A binder for this site has to grip a surface with almost no charged side chains on offer. The target, a 4-fold beta flower domain-containing protein from Hyphomicrobiales, presents a long loop rich in proline and valine, next to strands bearing tyrosines. Such a surface offers mostly nonpolar shapes to fit against and backbone groups to hydrogen-bond with.

Target sequence: MDFHDQNGRATHYIDQGGVLYTWAGMAVGVLYGSDLYDNQGNQIGIVESGWIRDLSGDAVAFARGASGGPLPPVTKVQPVKGVPEVPPVPAVPAIPQVRAVPSLRWSGYSLDDILHVR

Starting design, a 65-residue minibinder: DSDFPYEFYREIMENMARAFRERAEELKESGADPADVEKFERKQRRYFEQLERAMEEARRRRRRS

The predicted pose of the binder on its target:
Amino acid sequence: MDFHDQNGRATHYIDQGGVLYTWAGMAVGVLYGSDLYDNQGNQIGIVESGWIRDLSGDAVAFARGASGGPLPPVTKVQPVKGVPEVPPVPAVPAIPQVRAVPSLRWSGYSLDDILHVR
Amino acid sequence: DSDFPYEFYREIMENMARAFRERAEELKESGADPADVEKFERKQRRYFEQLERAMEEARRRRRRS
């Protein structure tokens, strides 16, 4: 599932193994159910209905066909994906937070911001 | 609560077993150099060894309480 930022640029994707990759193929996170974790075991967000949302429920990124969020921009031409790395085994995870109510707003943070803040 | 780290790693292991098998098949079908396929397969085995250790540590933690 390919994710686009607020400007419609493809930046990340989640593969069938539930790993979040940058477009260059760097493994930066992992899914557990709908809960998105960084490699240090911190929950950074939630994936639902084609949206990646921050822990406040605000939209961070979208896949084509996403519903229940802000109006997504037209997606730009996708570059060729880099070769994905074998991901690291993540550190011991924190218990996921109670899910925030999804909002119709864009987050003030990008996905890269959330991943680097942890 | 004490089951969560074990269940987290178990779900990851199940998902990754499927994803790595598919990727290995894609590499072979693309005509990749056999040395590159072997390198990928070694990294895959190392990943699962590390994951199994993480799962065992999570299970041991439960037994200590």
């Amino acid at each position: 599932m390919d994710f686009h930022d607020q400007n419609g640029r493809a930046t990340h994707y989640i593969d069938q193994g539930g790993v979040l990759y940058t477009w260059a193929g760097m493994a930066v996170g992992v899914l557990y159910g709908s809960d998105l974790y960084d490699n240090q075991g911190n929950q950074i967000g939630i994936v639902e209905s084609g949206w990646i949302r921050d822990l406040s429920g605000d939209a961070v990124a979208f896949a084509r066909g996403a519903s229940g969020g802000p109006l997504p921009p037209v997606t730009k031409v996708q570059p060729v994906k880099g070769v994905p790395e074998v991901p690291p085994v993540p550190a011991v995870p924190a218990i996921p937070q109670v899910r925030a109510v999804p909002s119709l707003r864009w987050s003030g943070y990008s996905l890269d911001d959330i991943l680097h803040v942890r | 609560d004490s089951d969560f780290p074990y269940e987290f790693y178990r779900e990851i292991m199940e998902n990754m077993a499927r994803a790595f098998r598919e990727r290995a098949e894609e590499l072979k079908e693309s005509g990749a150099d056999p040395a590159d396929v072997e390198k990928f397969e070694r990294k895959q085995r190392r990943y699962f060894e590390q994951l199994e250790r993480a799962m065992e540590e999570a299970r041991r933690r439960r037994r200590r309480s």

The binder's first helix lays Phe4, Phe8, Tyr9, Ile12, Met16 and Phe20 across the site, while its second brings Phe40, Lys43, Tyr47 and Leu51 against the loop. All structures and binding effects described here are inferred by computation, not observed in experiments. Each mutant is made from, and compared with, the parent sequence, meaning the best design up to that point.

## Mutant 1

Phe20Leu + Ala54Arg is predicted to be neutral, so the parent sequence stays. In the first helix, Phe20 rests on the target's Val86 and Pro87, whereas leucine makes no lasting contact. In the second, Arg54 reaches the backbone of target Pro90 with a hydrogen bond that alanine cannot make. The binder's Arg23 also gains a hydrogen bond to target Tyr21. Gains may offset the loss, but the two mutations cannot be judged separately.

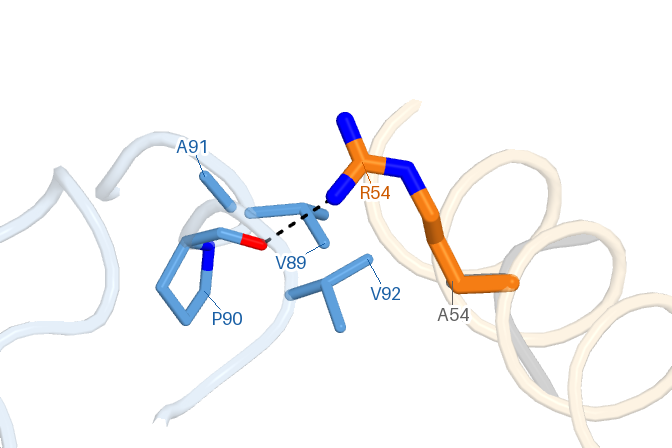
Ala54Arg near target Val89, Pro90, Ala91 and Val92, with the old side chain gray, the new one orange and the target's residues blue. Throughout, dashed lines are the polar contacts of just the one model drawn; the text goes by what most predictions agree on, which may be fewer bonds.

## Mutant 2

Phe8Trp is predicted to weaken binding greatly and is discarded. Phe8, in the first helix, sits where the target's strand residues Tyr32 and Tyr37 meet its loop residues Pro90 and Pro93. Aromatic rings pack well on both tyrosine and proline. Tryptophan may be too large for this space, although the mutant cannot be placed on the target with confidence.

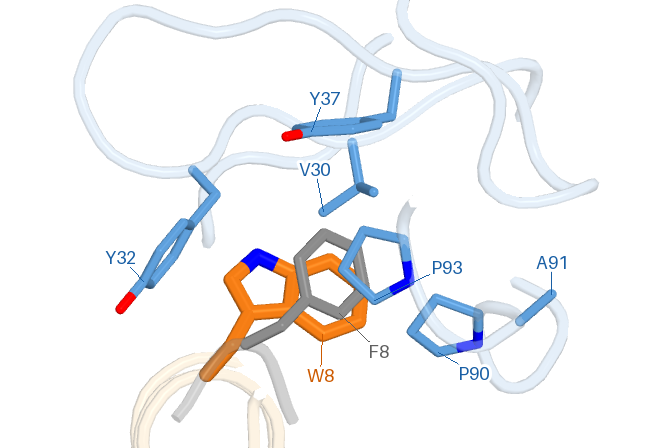
Phe8Trp among target Val30, Tyr32, Tyr37, Pro90 and Pro93.

## Mutant 3

With Arg18Lys, computed binding is about the same, and the parent sequence is kept. Arg18 only grazes target Gln16, and lysine has no consistent contact. The positive charge is preserved, and there is little interaction to lose.

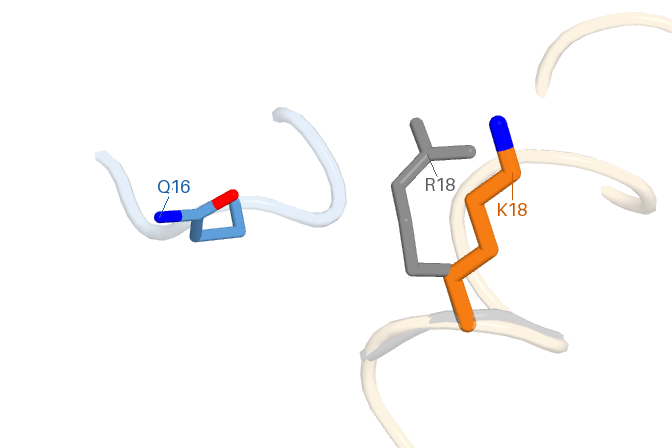
Arg18Lys beside target Gln16.

## Mutant 4

Asn15Arg is predicted to strengthen binding, and this mutant becomes the parent sequence. Asn15, in the first helix, simply lies against target Gly17. Arginine keeps that contact and adds hydrogen bonds to the backbone of target Gly17 and Leu31. Its length and its guanidinium group, a good donor to carbonyl oxygens, probably explain the gain, which comes even though the binder's Glu11 loses its hydrogen bond to the backbone of target Gly33.

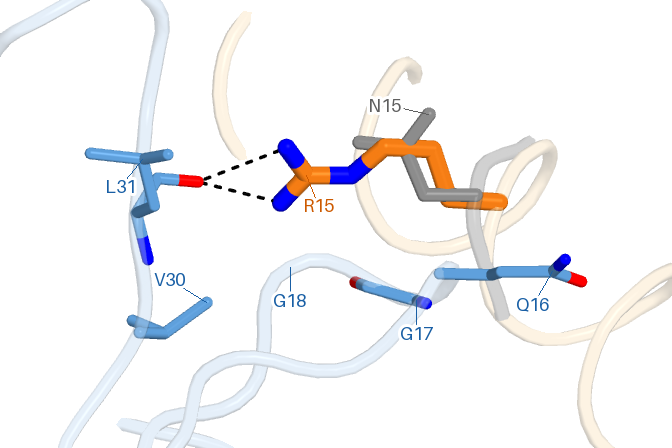
Asn15Arg near target Gln16, Gly17, Gly18, Val30 and Leu31.

## Mutant 5

Pro5Asp + Phe20Val is predicted to bind much worse and is not carried forward. Pro5, early in the first helix, touches target Val92, but the charged aspartate makes no stable contact. Val20 still meets target Pro87 but no longer Val86. The binder's Phe4 also leaves target Tyr32, Pro93 and Ala94 and picks up Val92, among other rearrangements. Poorer nonpolar packing is a plausible cause, though either mutation could be responsible.

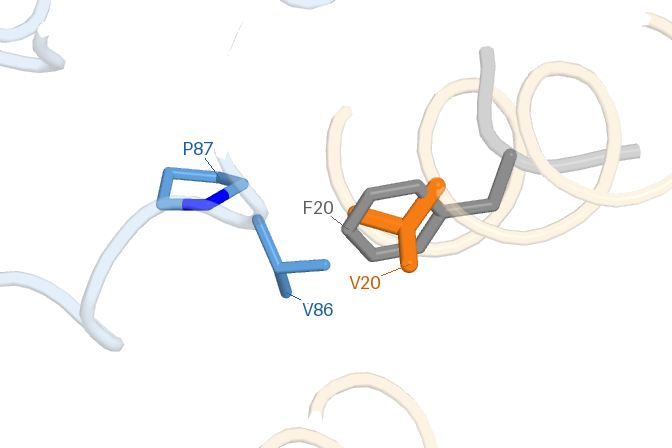
Phe20Val beside target Val86 and Pro87.

## Mutant 6

Computed binding goes down sharply with Arg15Tyr, so arginine stays. The model finds no reliable binding arrangement for this mutant. A rigid ring with one hydroxyl is probably unable to reproduce the hydrogen bonds that flexible Arg15 makes to the backbone of target Gly17 and Leu31.

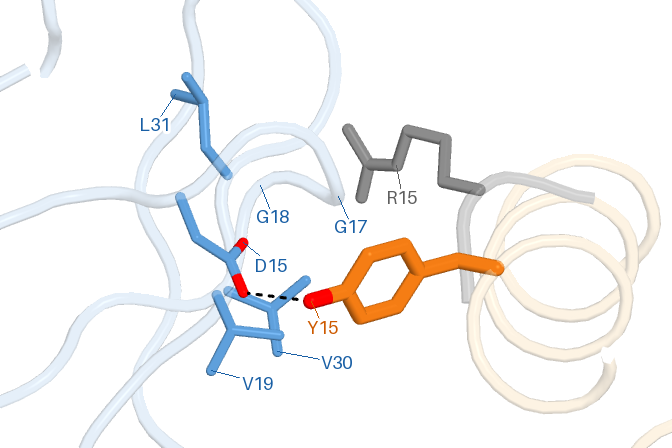
Arg15Tyr near target Gly17, Gly18, Val19, Val30 and Leu31.

## Mutant 7

Glu7Tyr is predicted to leave binding essentially unchanged and is not adopted. Glutamate and tyrosine alike merely brush target Tyr32. This first-helix position seems too peripheral for an added ring to find useful packing.

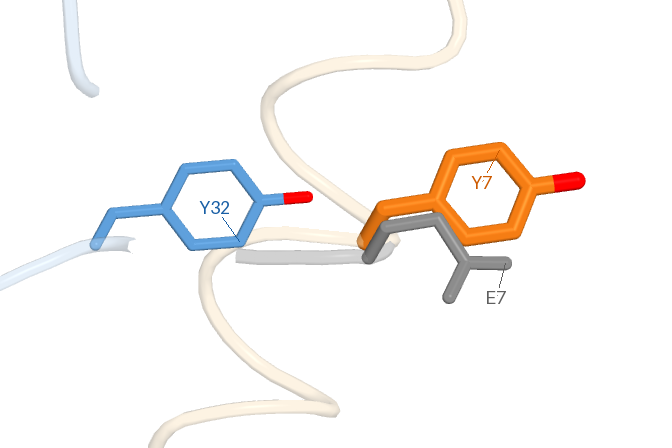
Glu7Tyr beside target Tyr32.

## Mutant 8

Phe20Trp is predicted to be deleterious, and the parent sequence stands. Tryptophan covers target Val86 and Pro87 just as phenylalanine does, but Phe40 in the binder's second helix loses its contact with Val86. The bulkier ring may keep this neighbor away from the valine they share.

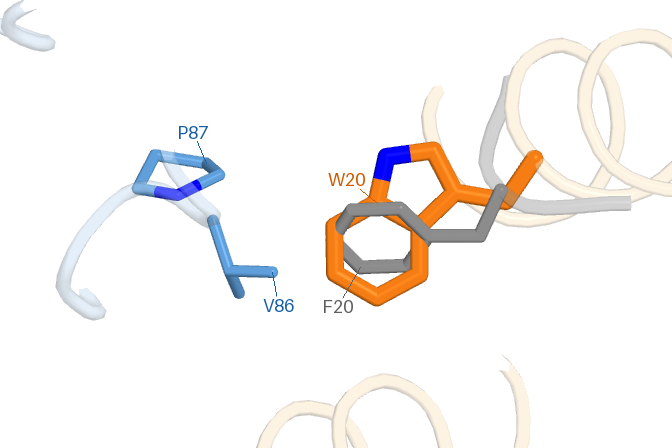
Phe20Trp against target Val86 and Pro87.

## Mutant 9

For Phe8Tyr, computed binding goes down, so phenylalanine is retained. Tyrosine still packs against target Tyr32, Tyr37, Pro90 and Pro93, but lacks the contact with Val30 that Phe8 makes in the current parent sequence. Its hydroxyl gains no hydrogen bond to the target, suggesting that it adds bulk and polarity to a snug space without any return.

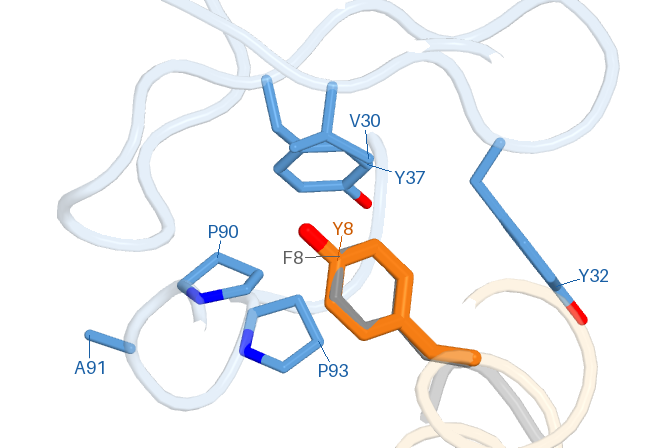
Phe8Tyr among target Val30, Tyr32, Tyr37, Pro90 and Pro93.

## Mutant 10

Tyr9Glu + Glu11Gln is predicted to be strongly deleterious and is dropped. In the parent sequence, Tyr9 packs against target Pro90 and Pro93 and hydrogen-bonds to the backbone of Pro90, Ala91 and Val92, while Glu11 leans on target Tyr32. Glutamate has no ring and normally cannot donate a hydrogen bond, making Tyr9Glu the likelier culprit. However, the mutations come together and the mutant's placement is uncertain.

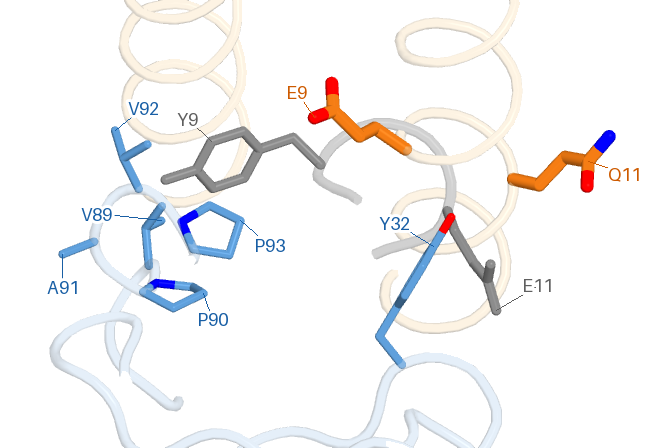
Tyr9Glu + Glu11Gln, with the mutant laid onto the earlier design's pose, near target Tyr32 and the stretch from Val89 to Pro93.

## Mutant 11

Tyr6Phe + Glu11Asp is predicted to bind about as well as the parent sequence, which remains in place. Neither ring at binder position 6 engages the target consistently, and Asp11 touches target Tyr32 as Glu11 does. With contacts and charge preserved, little change is understandable.

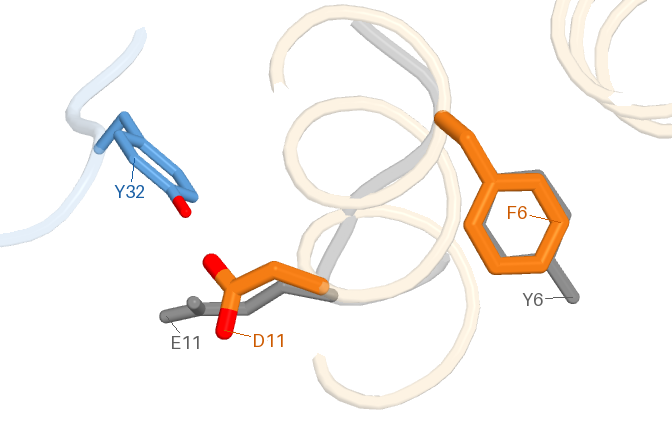
Tyr6Phe + Glu11Asp, shown with target Tyr32.

## Mutant 12

Tyr47Trp is predicted to weaken binding and is set aside. From the second helix, Tyr47 lies along target Val86, Pro87, Pro88 and Val89. Tryptophan gains a hydrogen bond to the backbone of Pro87 but packs only on Val89. The new bond apparently does not make up for the lost coverage of the loop.

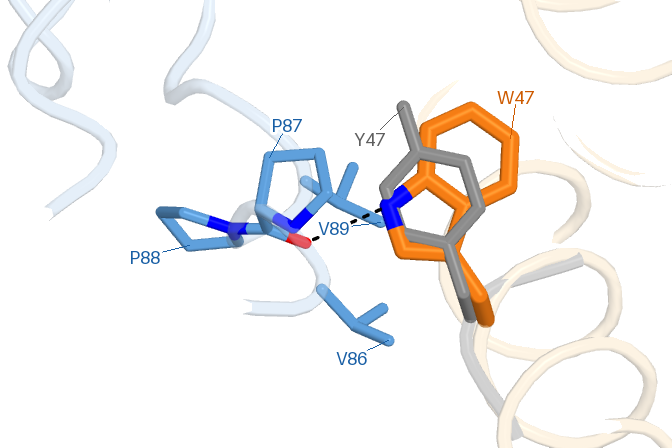
Tyr47Trp along target Val86, Pro87, Pro88 and Val89.

## Mutant 13

With Phe8Arg + Phe20Arg, computed binding falls steeply, and both phenylalanines stay. No dependable model of the complex emerges. The mutant puts charges where rings cover the target's tyrosines, prolines and valines, which is probably costly, but the share due to each position is unknown.

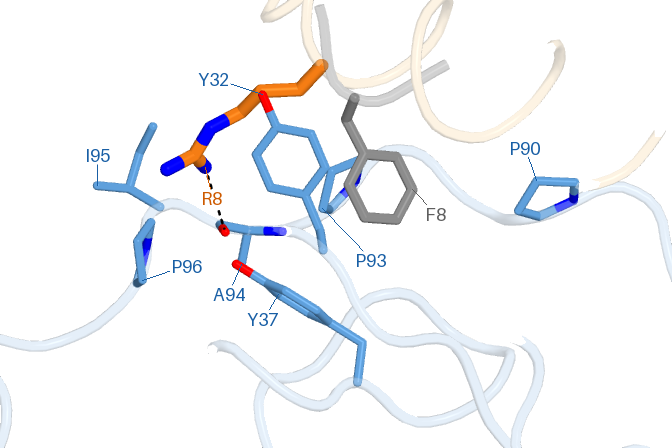
Phe8Arg near target Tyr32, Tyr37, Pro90 and the stretch from Pro93 to Pro96.

## Mutant 14

Leu51Phe is predicted to bind far worse, so leucine is kept. Leu51, in the second helix, rests on target Val89. Phenylalanine is also hydrophobic, but its larger, rigid ring may not fit between helix and loop. That remains a guess, because the mutant has no trustworthy bound structure.

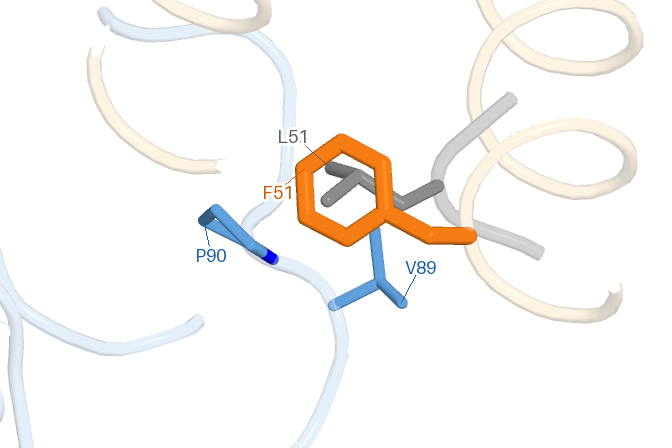
Leu51Phe beside target Val89 and Pro90.

## Mutant 15

Pro5Val + Gln44Ala is predicted to be beneficial and becomes the parent sequence. Pro5 touches target Val92, and valine extends that contact to Pro93. Position 44, in the second helix, has no regular contact with the target as either residue. Elsewhere, the binder's Gln50 gains target Val89 and its Phe4 loses target Ala94. Valine's broader nonpolar packing may help, and alanine may stabilize the helix, but neither is tested alone.

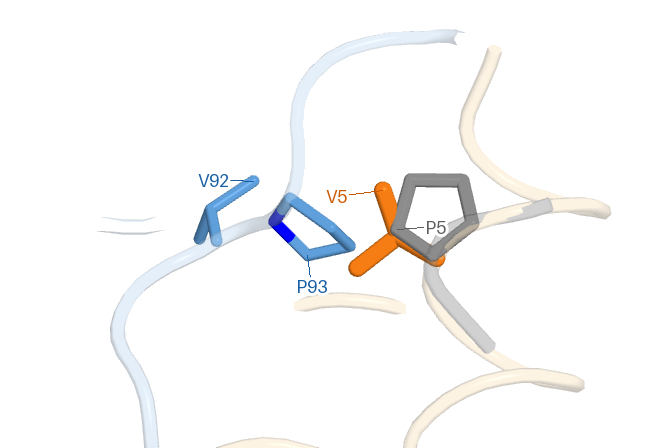
Pro5Val against target Val92 and Pro93.

## Mutant 16

Phe8Leu is predicted to weaken binding severely and is not kept. Its position on the target is too uncertain to interpret. Leucine is nonpolar but lacks the flat face that Phe8 presents to target Tyr32, Tyr37, Pro90 and Pro93. Together with the tryptophan and tyrosine results, this suggests a space that selects for shape as well as hydrophobicity.

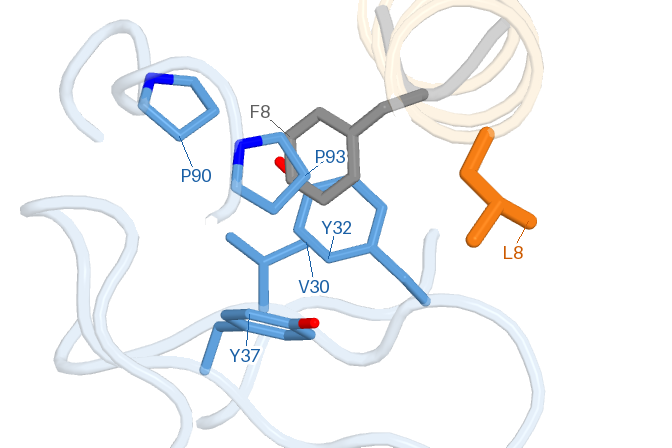
Phe8Leu among target Val30, Tyr32, Tyr37, Pro90 and Pro93.

## What this target wants from a binder

The best design carries Pro5Val + Asn15Arg + Gln44Ala. It is predicted to bind far better than the starting design, and its interface is modelled with confidence.

Final sequence: DSDFVYEFYREIMERMARAFRERAEELKESGADPADVEKFERKARRYFEQLERAMEEARRRRRRS

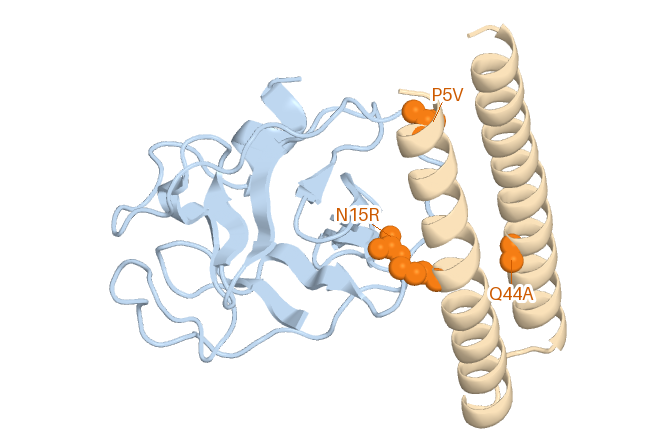
The whole final complex, with the target pale blue, the binder pale orange and the side chains that differ from the start as orange spheres.

The predictions favor closely fitted nonpolar side chains on the binder: phenylalanine at position 8 between the target's tyrosines and prolines, tyrosine at 47 along its loop, and leucine at 51 on its Val89. Phenylalanine suits position 20, though leucine is tolerated alongside Arg54. Valine at 5 and alanine at 44 are favored as a pair. Phe4, Ile12, Met16 and Phe40 also pack on the target, but alternatives there are untested.

The favored polar groups address the target's backbone: arginine at binder position 15 reaches Gly17 and Leu31, and tyrosine at 9, replaced only in a double mutant, reaches Pro90 through Val92. The substitutions tried at binder positions 6, 7 and 18, and aspartate at 11, make little predicted difference.

The predictions argue against larger rings at binder positions 8, 20, 47 and 51, leucine at 8, and tyrosine at 15. They also suggest, from double mutants only, keeping charges out of positions 5, 8, 9 and 20.